Mutating a minibinder against a Bacillota acyl-CoA thioesterase

The surface this binder covers on an acyl-CoA thioesterase from Bacillota is made of strands and the loops beside them. Prolines, valines, an alanine and a phenylalanine offer nonpolar contacts, while threonines, charged side chains and exposed backbone offer polar ones. The binder has 81 residues and meets this surface mainly with four strands. All structures here are models, and the effects on binding are estimates that no experiment has checked.

Target sequence: MSFTSETHLTVRYAETDMMGIVHHSRYYPWFEVARTEFIKKSGMSYTEMENMGILLPLTETAAKYYYGLKYEDEVVIKCRLTRLTVARCEFRYEVYKLPEMKLMTTGKTGHGFVGKDFTPINLKKLYPNVYKSLSDLLSKEEQL

Starting binder: DDDFDVLKFRIKVLGKYFRIQIFNEKVDGELLPPIVYVAKSKSPTSTEGDELLLAKSLPENATLEEAIEFGKREAEEFAAQ

The two are predicted to dock like this:
Amino acid sequence: MSFTSETHLTVRYAETDMMGIVHHSRYYPWFEVARTEFIKKSGMSYTEMENMGILLPLTETAAKYYYGLKYEDEVVIKCRLTRLTVARCEFRYEVYKLPEMKLMTTGKTGHGFVGKDFTPINLKKLYPNVYKSLSDLLSKEEQL
Amino acid sequence: DDDFDVLKFRIKVLGKYFRIQIFNEKVDGELLPPIVYVAKSKSPTSTEGDELLLAKSLPENATLEEAIEFGKREAEEFAAQ
């Protein structure tokens, strides 16, 4: 089974637009929260990675919006690591409305690994324990 | 080995320095989409104080020449702001 993290949140008024629906730009902060929770499962925090000199700039974002979320909707966001190389990774997100677990939105973020000077790094060579921790969580959709 | 290639160069546009890095990676014989990094530099030689302006994964069929041109165009756009 592939590893999946879960992040629960309640939609806040400030996250909705004049039509009462969550604006699409609000999903990217939600993806960031979900990704942060995923990384904690590897035994690290974003702050710890940054202190070690590992930065993960976004290189790609995408989302598909099936249904609108409203103020006070209860949401669970499932996050998977779906690609990992020595120099980049990719996360995928599924946003569900509770209690029915209705799929509302899907997302994808791509990231490069860079040092504090923004030079690409080989994560496996420079930070083998970090790379190993992420590799252990990598989604393997073909496994049962 | 599992290493990647990085083409690094600097340009000066409108009195401002930019560091452009084109990252290419091959995994199991497959060339992955190039990533372009554009940073603003305070210096023509140092990375100290650099500011990352752009990190962008290009389409998988982008050539090295296309990635270089993209990085240069983005730096020119940033310089003009």

At the start, F4 on the binder's first strand lies against the target's A87, P120, I121 and N122. The second strand supplies hydrogen bonds and a salt bridge, the third adds nonpolar contacts through I35 and Y37, and on the fourth, S57 pairs its backbone with that of target T59. Each candidate is made from the incumbent, the best design so far, and compared with it.

The first candidate, F4M+Q21N+D50A, is predicted to bind about as well as the start, which remains the incumbent. Methionine, flexible and nonpolar, reaches the same target residues as F4. The shorter N21 keeps the hydrogen bond to the backbone of target F118, and A50 settles against that residue, but binder R19 loses its bond to the backbone of target D117. The gains and losses may cancel.

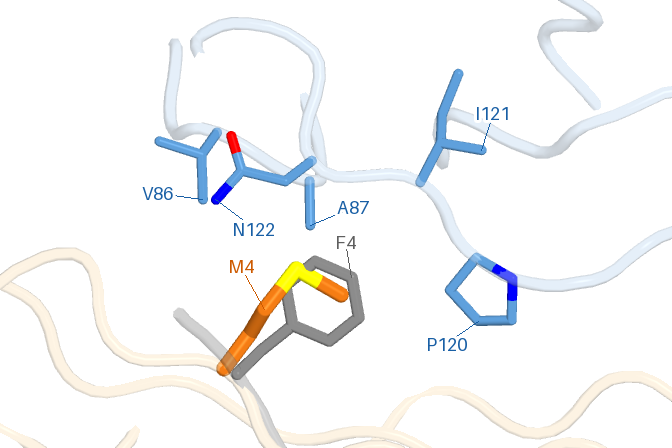
F4M beside target A87, P120 and N122, with the old side chain gray, the new one orange and target residues blue. The close-ups each come from a single predicted structure, whose polar contacts are dashed; the discussion ignores those that don't recur across predictions.

V6I+L32H+Y37S is predicted to bind far worse. Binder Y37 covered the target's V114 and P120, whereas the small serine only grazes target F118. I6 keeps its contact with target P120, and position 32 trades target R88 for R83. Losing the aromatic ring from a nonpolar patch is a plausible cause, though no mutation is tested alone.

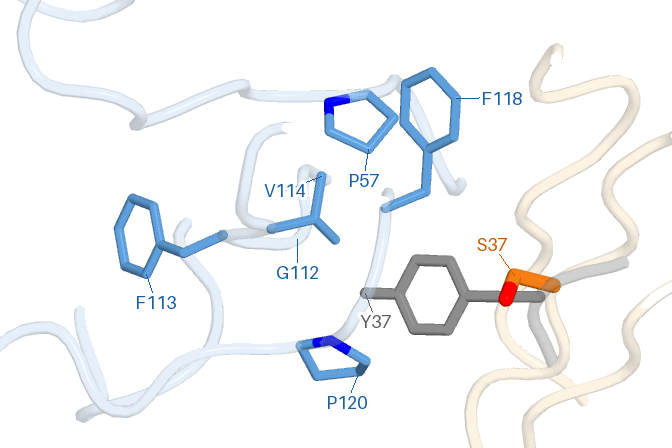
Y37S with target V114, F118 and P120.

The calculation strongly disfavors I35E+Y37N+S57Y. It finds no reliable placement for the binder, so there are no new contacts to read. In the incumbent, I35 lies against target T59 and R88, and S57 also meets T59. Making both I35 and Y37 polar may remove too much nonpolar surface, and tyrosine at 57 may add crowding.

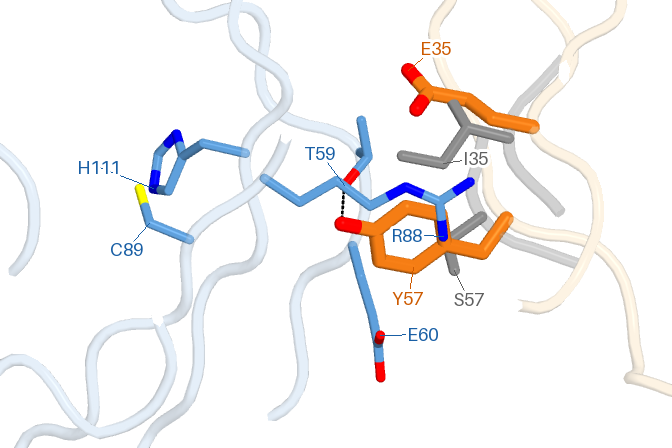
S57Y and I35E near target T59, E60 and R88.

With D50A+K56E, predicted binding is essentially unchanged, and the incumbent stays. Alanine in the binder's loop makes fuller contact with target F118 than aspartate did, while binder F23 loses target R88. Position 56, on the fourth strand, only brushes target T59 with either charge, which may explain why the reversal is tolerated.

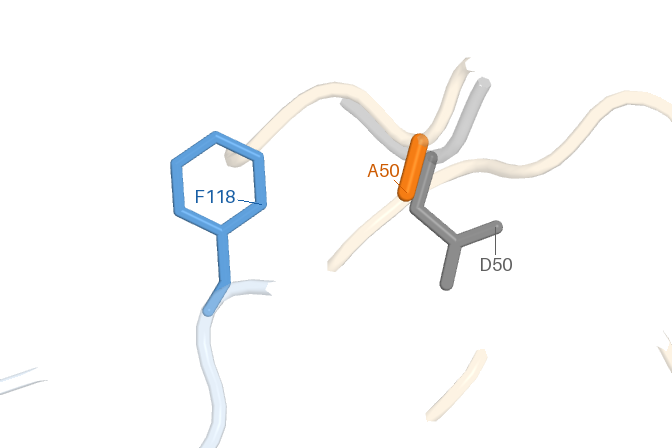
D50A next to target F118.

F4Y+T47K+A55H is predicted to weaken binding greatly, and the modeled complex is too uncertain to interpret. Binder T47 had been at the fringe, near target D117. The other mutations add a hydroxyl to the well-surrounded F4 and a larger, polar ring where A55 met target P57. Either could disturb the fit.

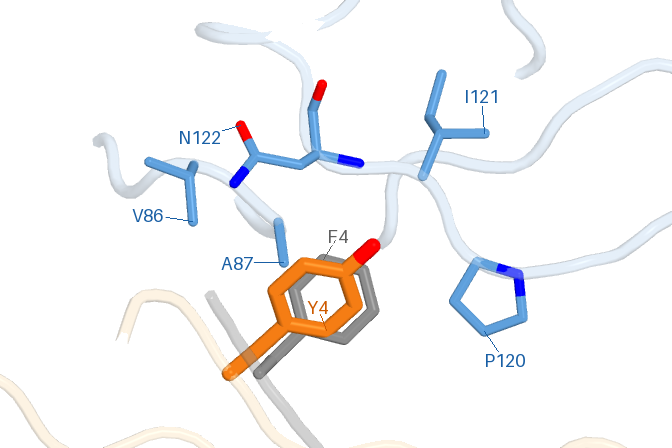
F4Y among target V86, A87, P120, I121 and N122.

E25H+P33E+L52G makes little difference to the prediction and is not kept. H25 retains the hydrogen bond to target T85 but gives up the salt bridge to target R88. E33 forms bridges to the target's R83 and R88, perhaps compensating, although it sits near the like-charged target E60. Glycine loses most of L52's contact with target P57 and F118, so that leucine seems dispensable in this combination.

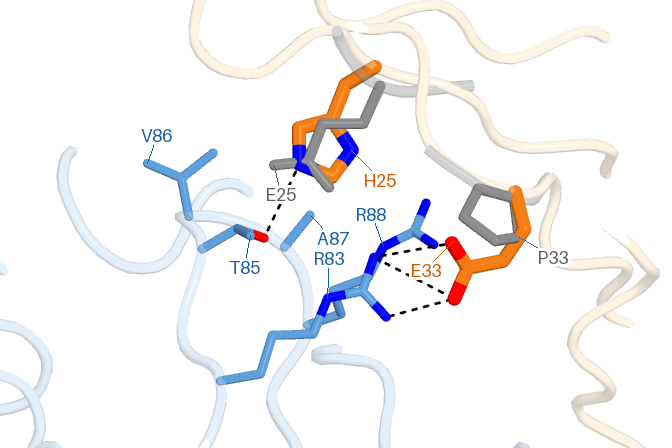
E25H and P33E with target R83, T85 and R88.

For F4Y+P33W+Y37H, the prediction is much weaker binding. No dependable binding geometry emerges. The candidate alters two aromatic residues that met target P120, and puts a bulky tryptophan where the binder's backbone bonded to target R88. The damage cannot be assigned to any one of them.

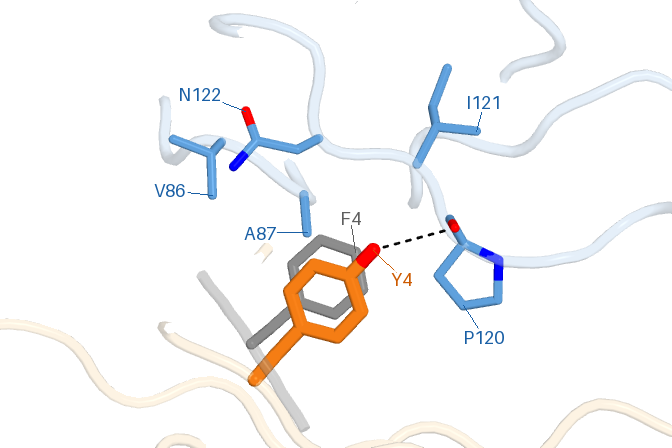
F4Y and the target residues around A87 and P120.

E25W+I35Q is also predicted to bind far worse. Tryptophan still rests on target T85 but makes neither glutamate's hydrogen bond to it nor the salt bridge to target R88. Q35 keeps isoleucine's partners and adds a hydrogen bond to target T59, while binder Y37 slips off target P120. The new bond apparently does not repay the losses, perhaps because polar groups must shed water to pair up.

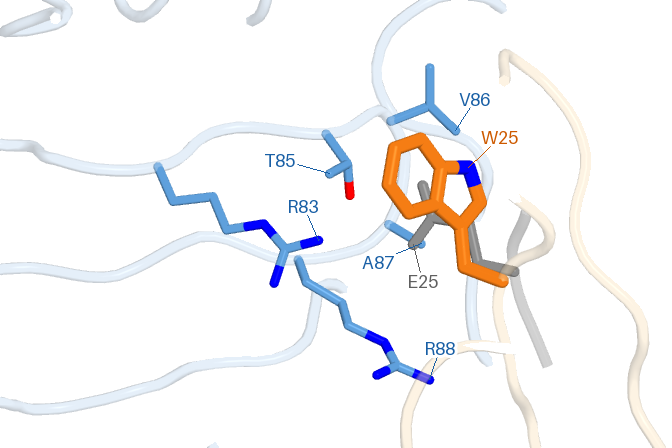
E25W beside target T85 and R88.

The calculation disfavors K8R+Y37W+E51W. W37 keeps the target's V114 and P120 and also reaches its P57, T59 and G112, while binder positions 8 and 51 stay marginal. However, binder A55 loses target P57, and binder D2 loses its salt bridge to target K124. The larger ring may displace its neighbors, so a wider reach need not mean a better fit.

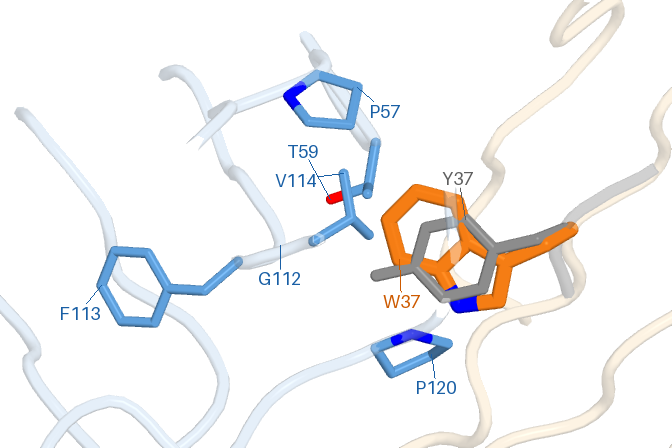
Y37W among target P57, T59, G112, V114 and P120.

F23Y+T47F is predicted to weaken binding. On the second strand, F23 met target A87 and R88, but tyrosine keeps only A87, and binder V6 loses target P120. F47 hardly engages target D117, just as threonine did, so it may leave a nonpolar ring without a useful partner.

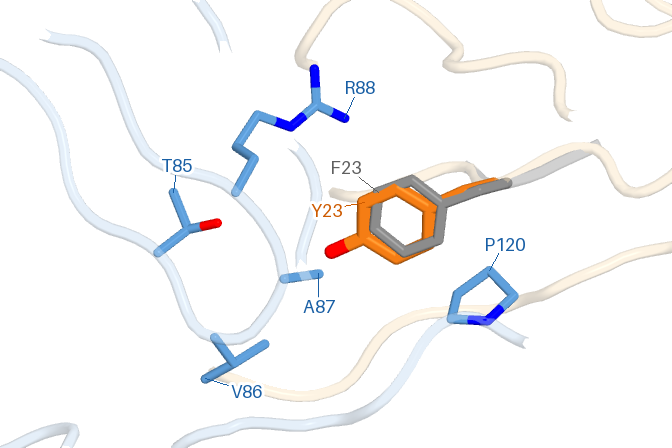
F23Y near target A87, R88 and P120.

V27S+S57H comes out about level in the calculation, leaving the start in place. Binder H57 preserves the backbone pairing with target T59, which needs no particular side chain, and adds a hydrogen bond to target E60. S27 largely gives up valine's contact with target T85, possibly offsetting that gain.

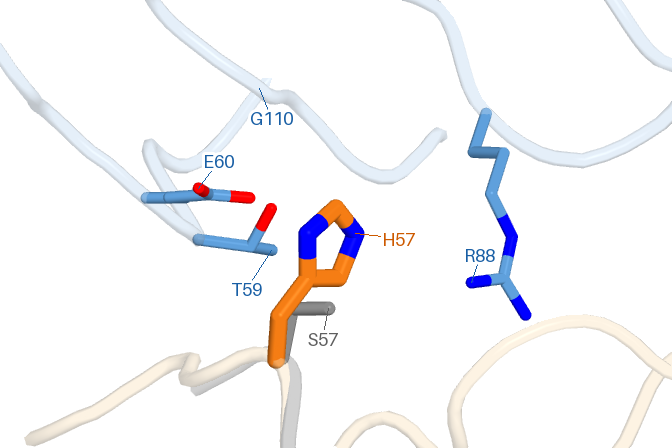
S57H with target T59 and E60.

F23L+P34V+K56E is predicted to bind far better and becomes the incumbent. Binder P34 had no consistent partner, but V34 lies against target R88, while L23 keeps only target A87. R88 also gains packing against binder E25 and lets go of binder L32 and the P33 backbone. Elsewhere, binder D1 and S57 gain hydrogen bonds to target N122 and T59, respectively. Valine suits a strand better than proline and may, with the smaller leucine, improve the fit around the arginine. The earlier neutral result with K56E points toward these two mutations without separating them.

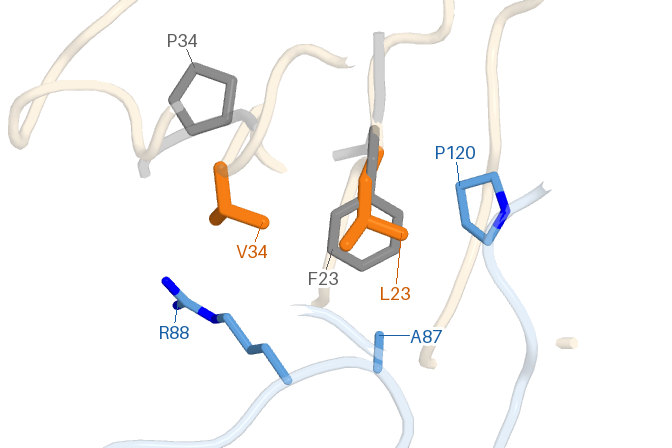
F23L and P34V with target A87, R88 and P120.

Against this new incumbent, F4R+V6L+L52F is strongly disfavored by the calculation. F4 now touches target V86 as well as its original partners, and arginine holds none of them steadily. L6 adds target T119, and F52 keeps leucine's partners. The likeliest problem is a charged side chain at a largely nonpolar site with target lysines nearby.

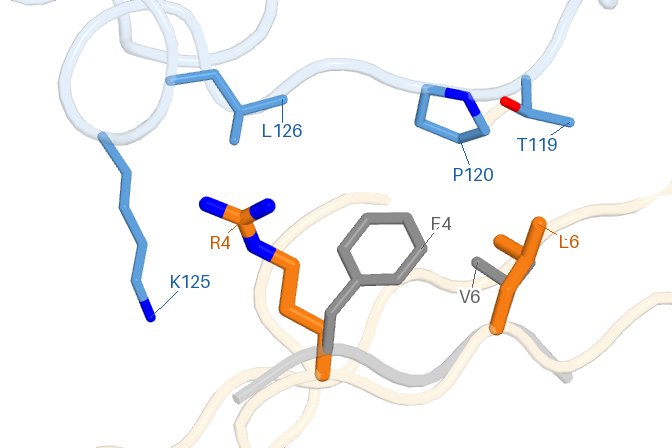
F4R and V6L near target T119, P120 and K125, with the old binder laid onto the new pose.

F4A+E25Q is predicted to bind worse. Alanine only skims the target's V86 and A87 and no longer reaches its P120, I121 or N122. Q25 keeps the bond to target T85 and replaces the salt bridge to target R88 with a hydrogen bond. Both the vacated space and the lost charge could contribute.

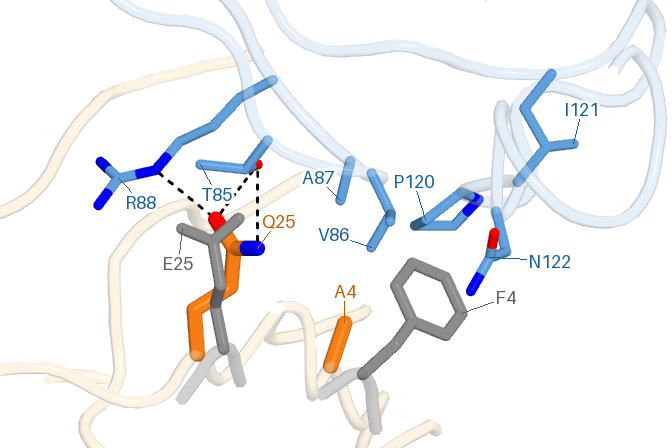
E25Q and F4A with target T85, A87, R88 and P120.

A large loss of binding is predicted for F4Y+L52V. Y4 gains a hydrogen bond to the backbone of target N122 but loses target P120, and the shorter V52 keeps target F118 while losing target P57. Every candidate so far with F4Y has fared badly, whereas one with glycine at 52 held level. Suspicion therefore falls on the hydroxyl, although F4Y has never appeared alone.

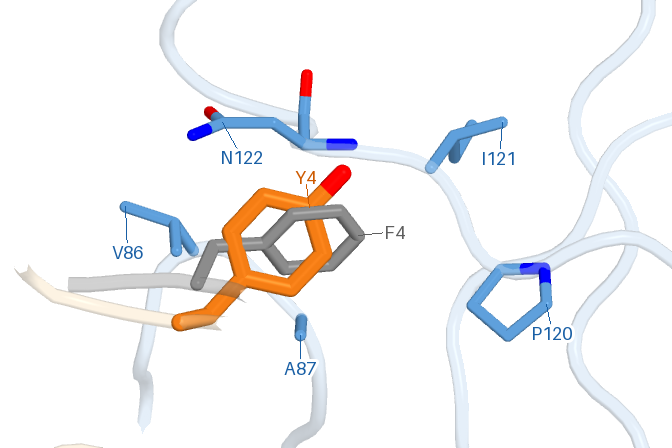
F4Y beside target V86, P120 and N122.

E25N+Y37I+L52F is predicted to weaken binding sharply. Asparagine, shorter than glutamate and neutral, loses the bond to target T85 and the bridge to target R88. I37 holds target P120 but not V114, while F52 retains leucine's partners. The losses at binder positions 25 and 37 offer the most direct explanation.

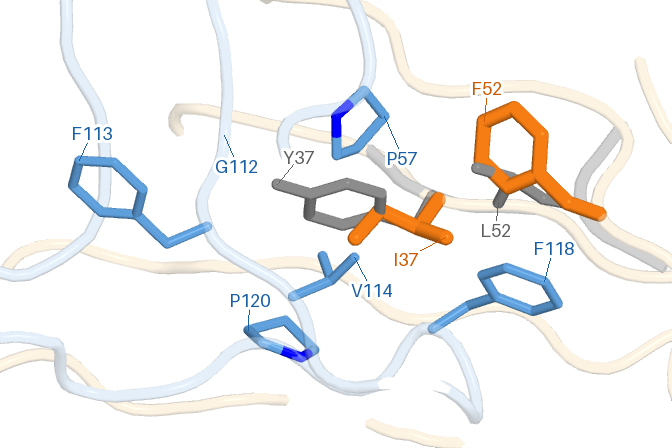
Y37I and L52F with target P57, V114, F118 and P120.

The calculation favors F4M+K8P, and both mutations are carried forward. M4 touches the same target residues as F4, and P8 drops lysine's faint contact with target T119. These contacts do not explain the gain. Methionine may adapt better to the site, or proline may restrain the backbone, but F4M was also part of a neutral candidate, so it cannot simply take the credit.

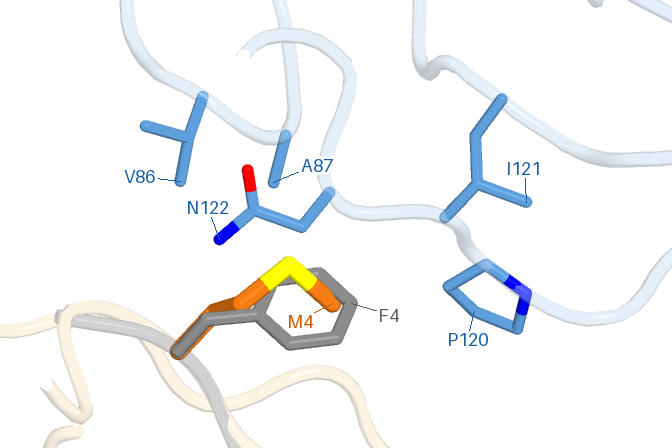
F4M among target V86, A87, P120, I121 and N122.

D1K+D3K+E51F is predicted to bind far worse. Binder D1 had a salt bridge to target K125, and neither new lysine finds a lasting partner. F51 stays peripheral. The binder shifts, with M4 leaving the target's V86, A87 and P120 and picking up its L126. Repulsion between the newly positive binder terminus and the target's lysines could drive this movement.

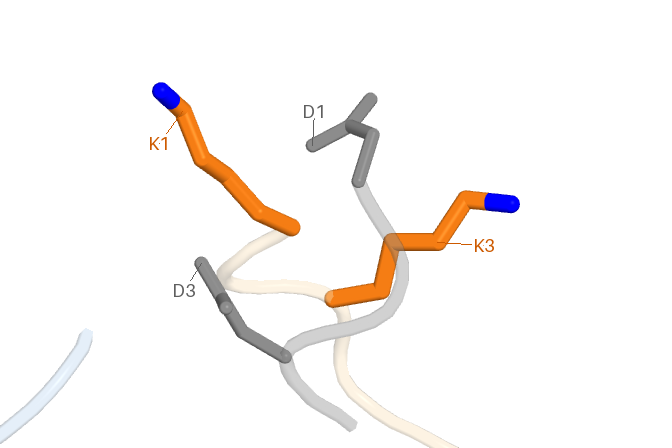
D1K and D3K, with the old binder laid onto the new pose and no target residue close enough to draw.

R19A+D50L is disfavored by the calculation. On the second strand, R19 made hydrogen bonds to target T119 and the backbone of target D117, and alanine can replace neither. L50 only skirts the target's D117 and F118, so it probably offers little in return.

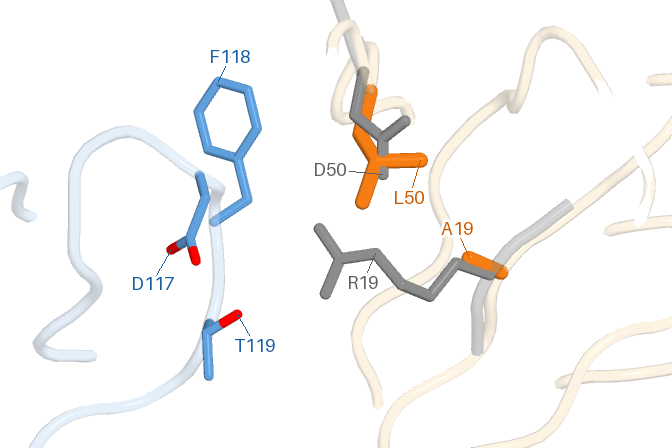
R19A and D50L near target D117, F118 and T119.

The best design overall carries F4M+K8P+F23L+P34V+K56E. It is predicted to bind far better than the start, and its interface is modeled with confidence.

Final binder: DDDMDVLPFRIKVLGKYFRIQILNEKVDGELLPVIVYVAKSKSPTSTEGDELLLAESLPENATLEEAIEFGKREAEEFAAQ

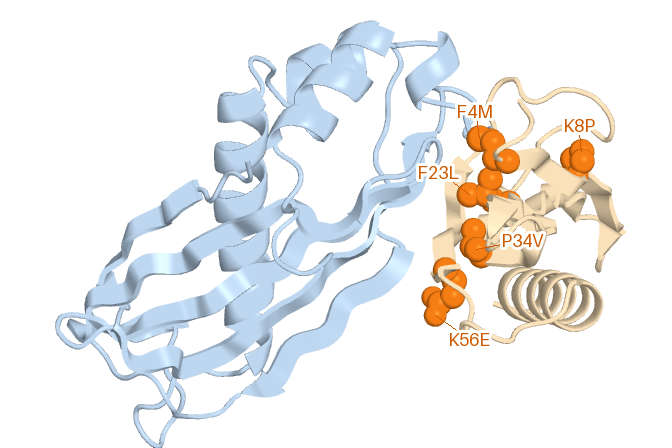
The final complex, with the target pale blue, the binder pale orange and side chains that differ from the start as orange spheres.

Against this target, the predictions favor a sizable nonpolar side chain, methionine or phenylalanine, at binder position 4, between the target loops bearing A87 and P120. They also favor tyrosine at 37, over target V114 and P120, since every candidate that replaces it does worse. Around target A87, R88 and T59, the preferred combination is aliphatic: L23, V34 and I35. Binder V6, L52 and A55 complete the nonpolar face.

The favored polar contacts are an acidic binder terminus near target K125, R19 and Q21 bonding to the target loop from D117 to T119, E25 engaging target T85 and R88, and backbone pairing between binder position 57 and target T59. Some variation is tolerated, including asparagine at 21, histidine at 57, and histidine at 25 in a candidate that also supplies E33.

The calculations argue against arginine, alanine or tyrosine at binder position 4, lysines at the amino terminus, polar replacements for I35, and removing the interactions of R19 or E25 without a substitute. Because the mutations come in groups, each of these preferences is an inference from combined changes.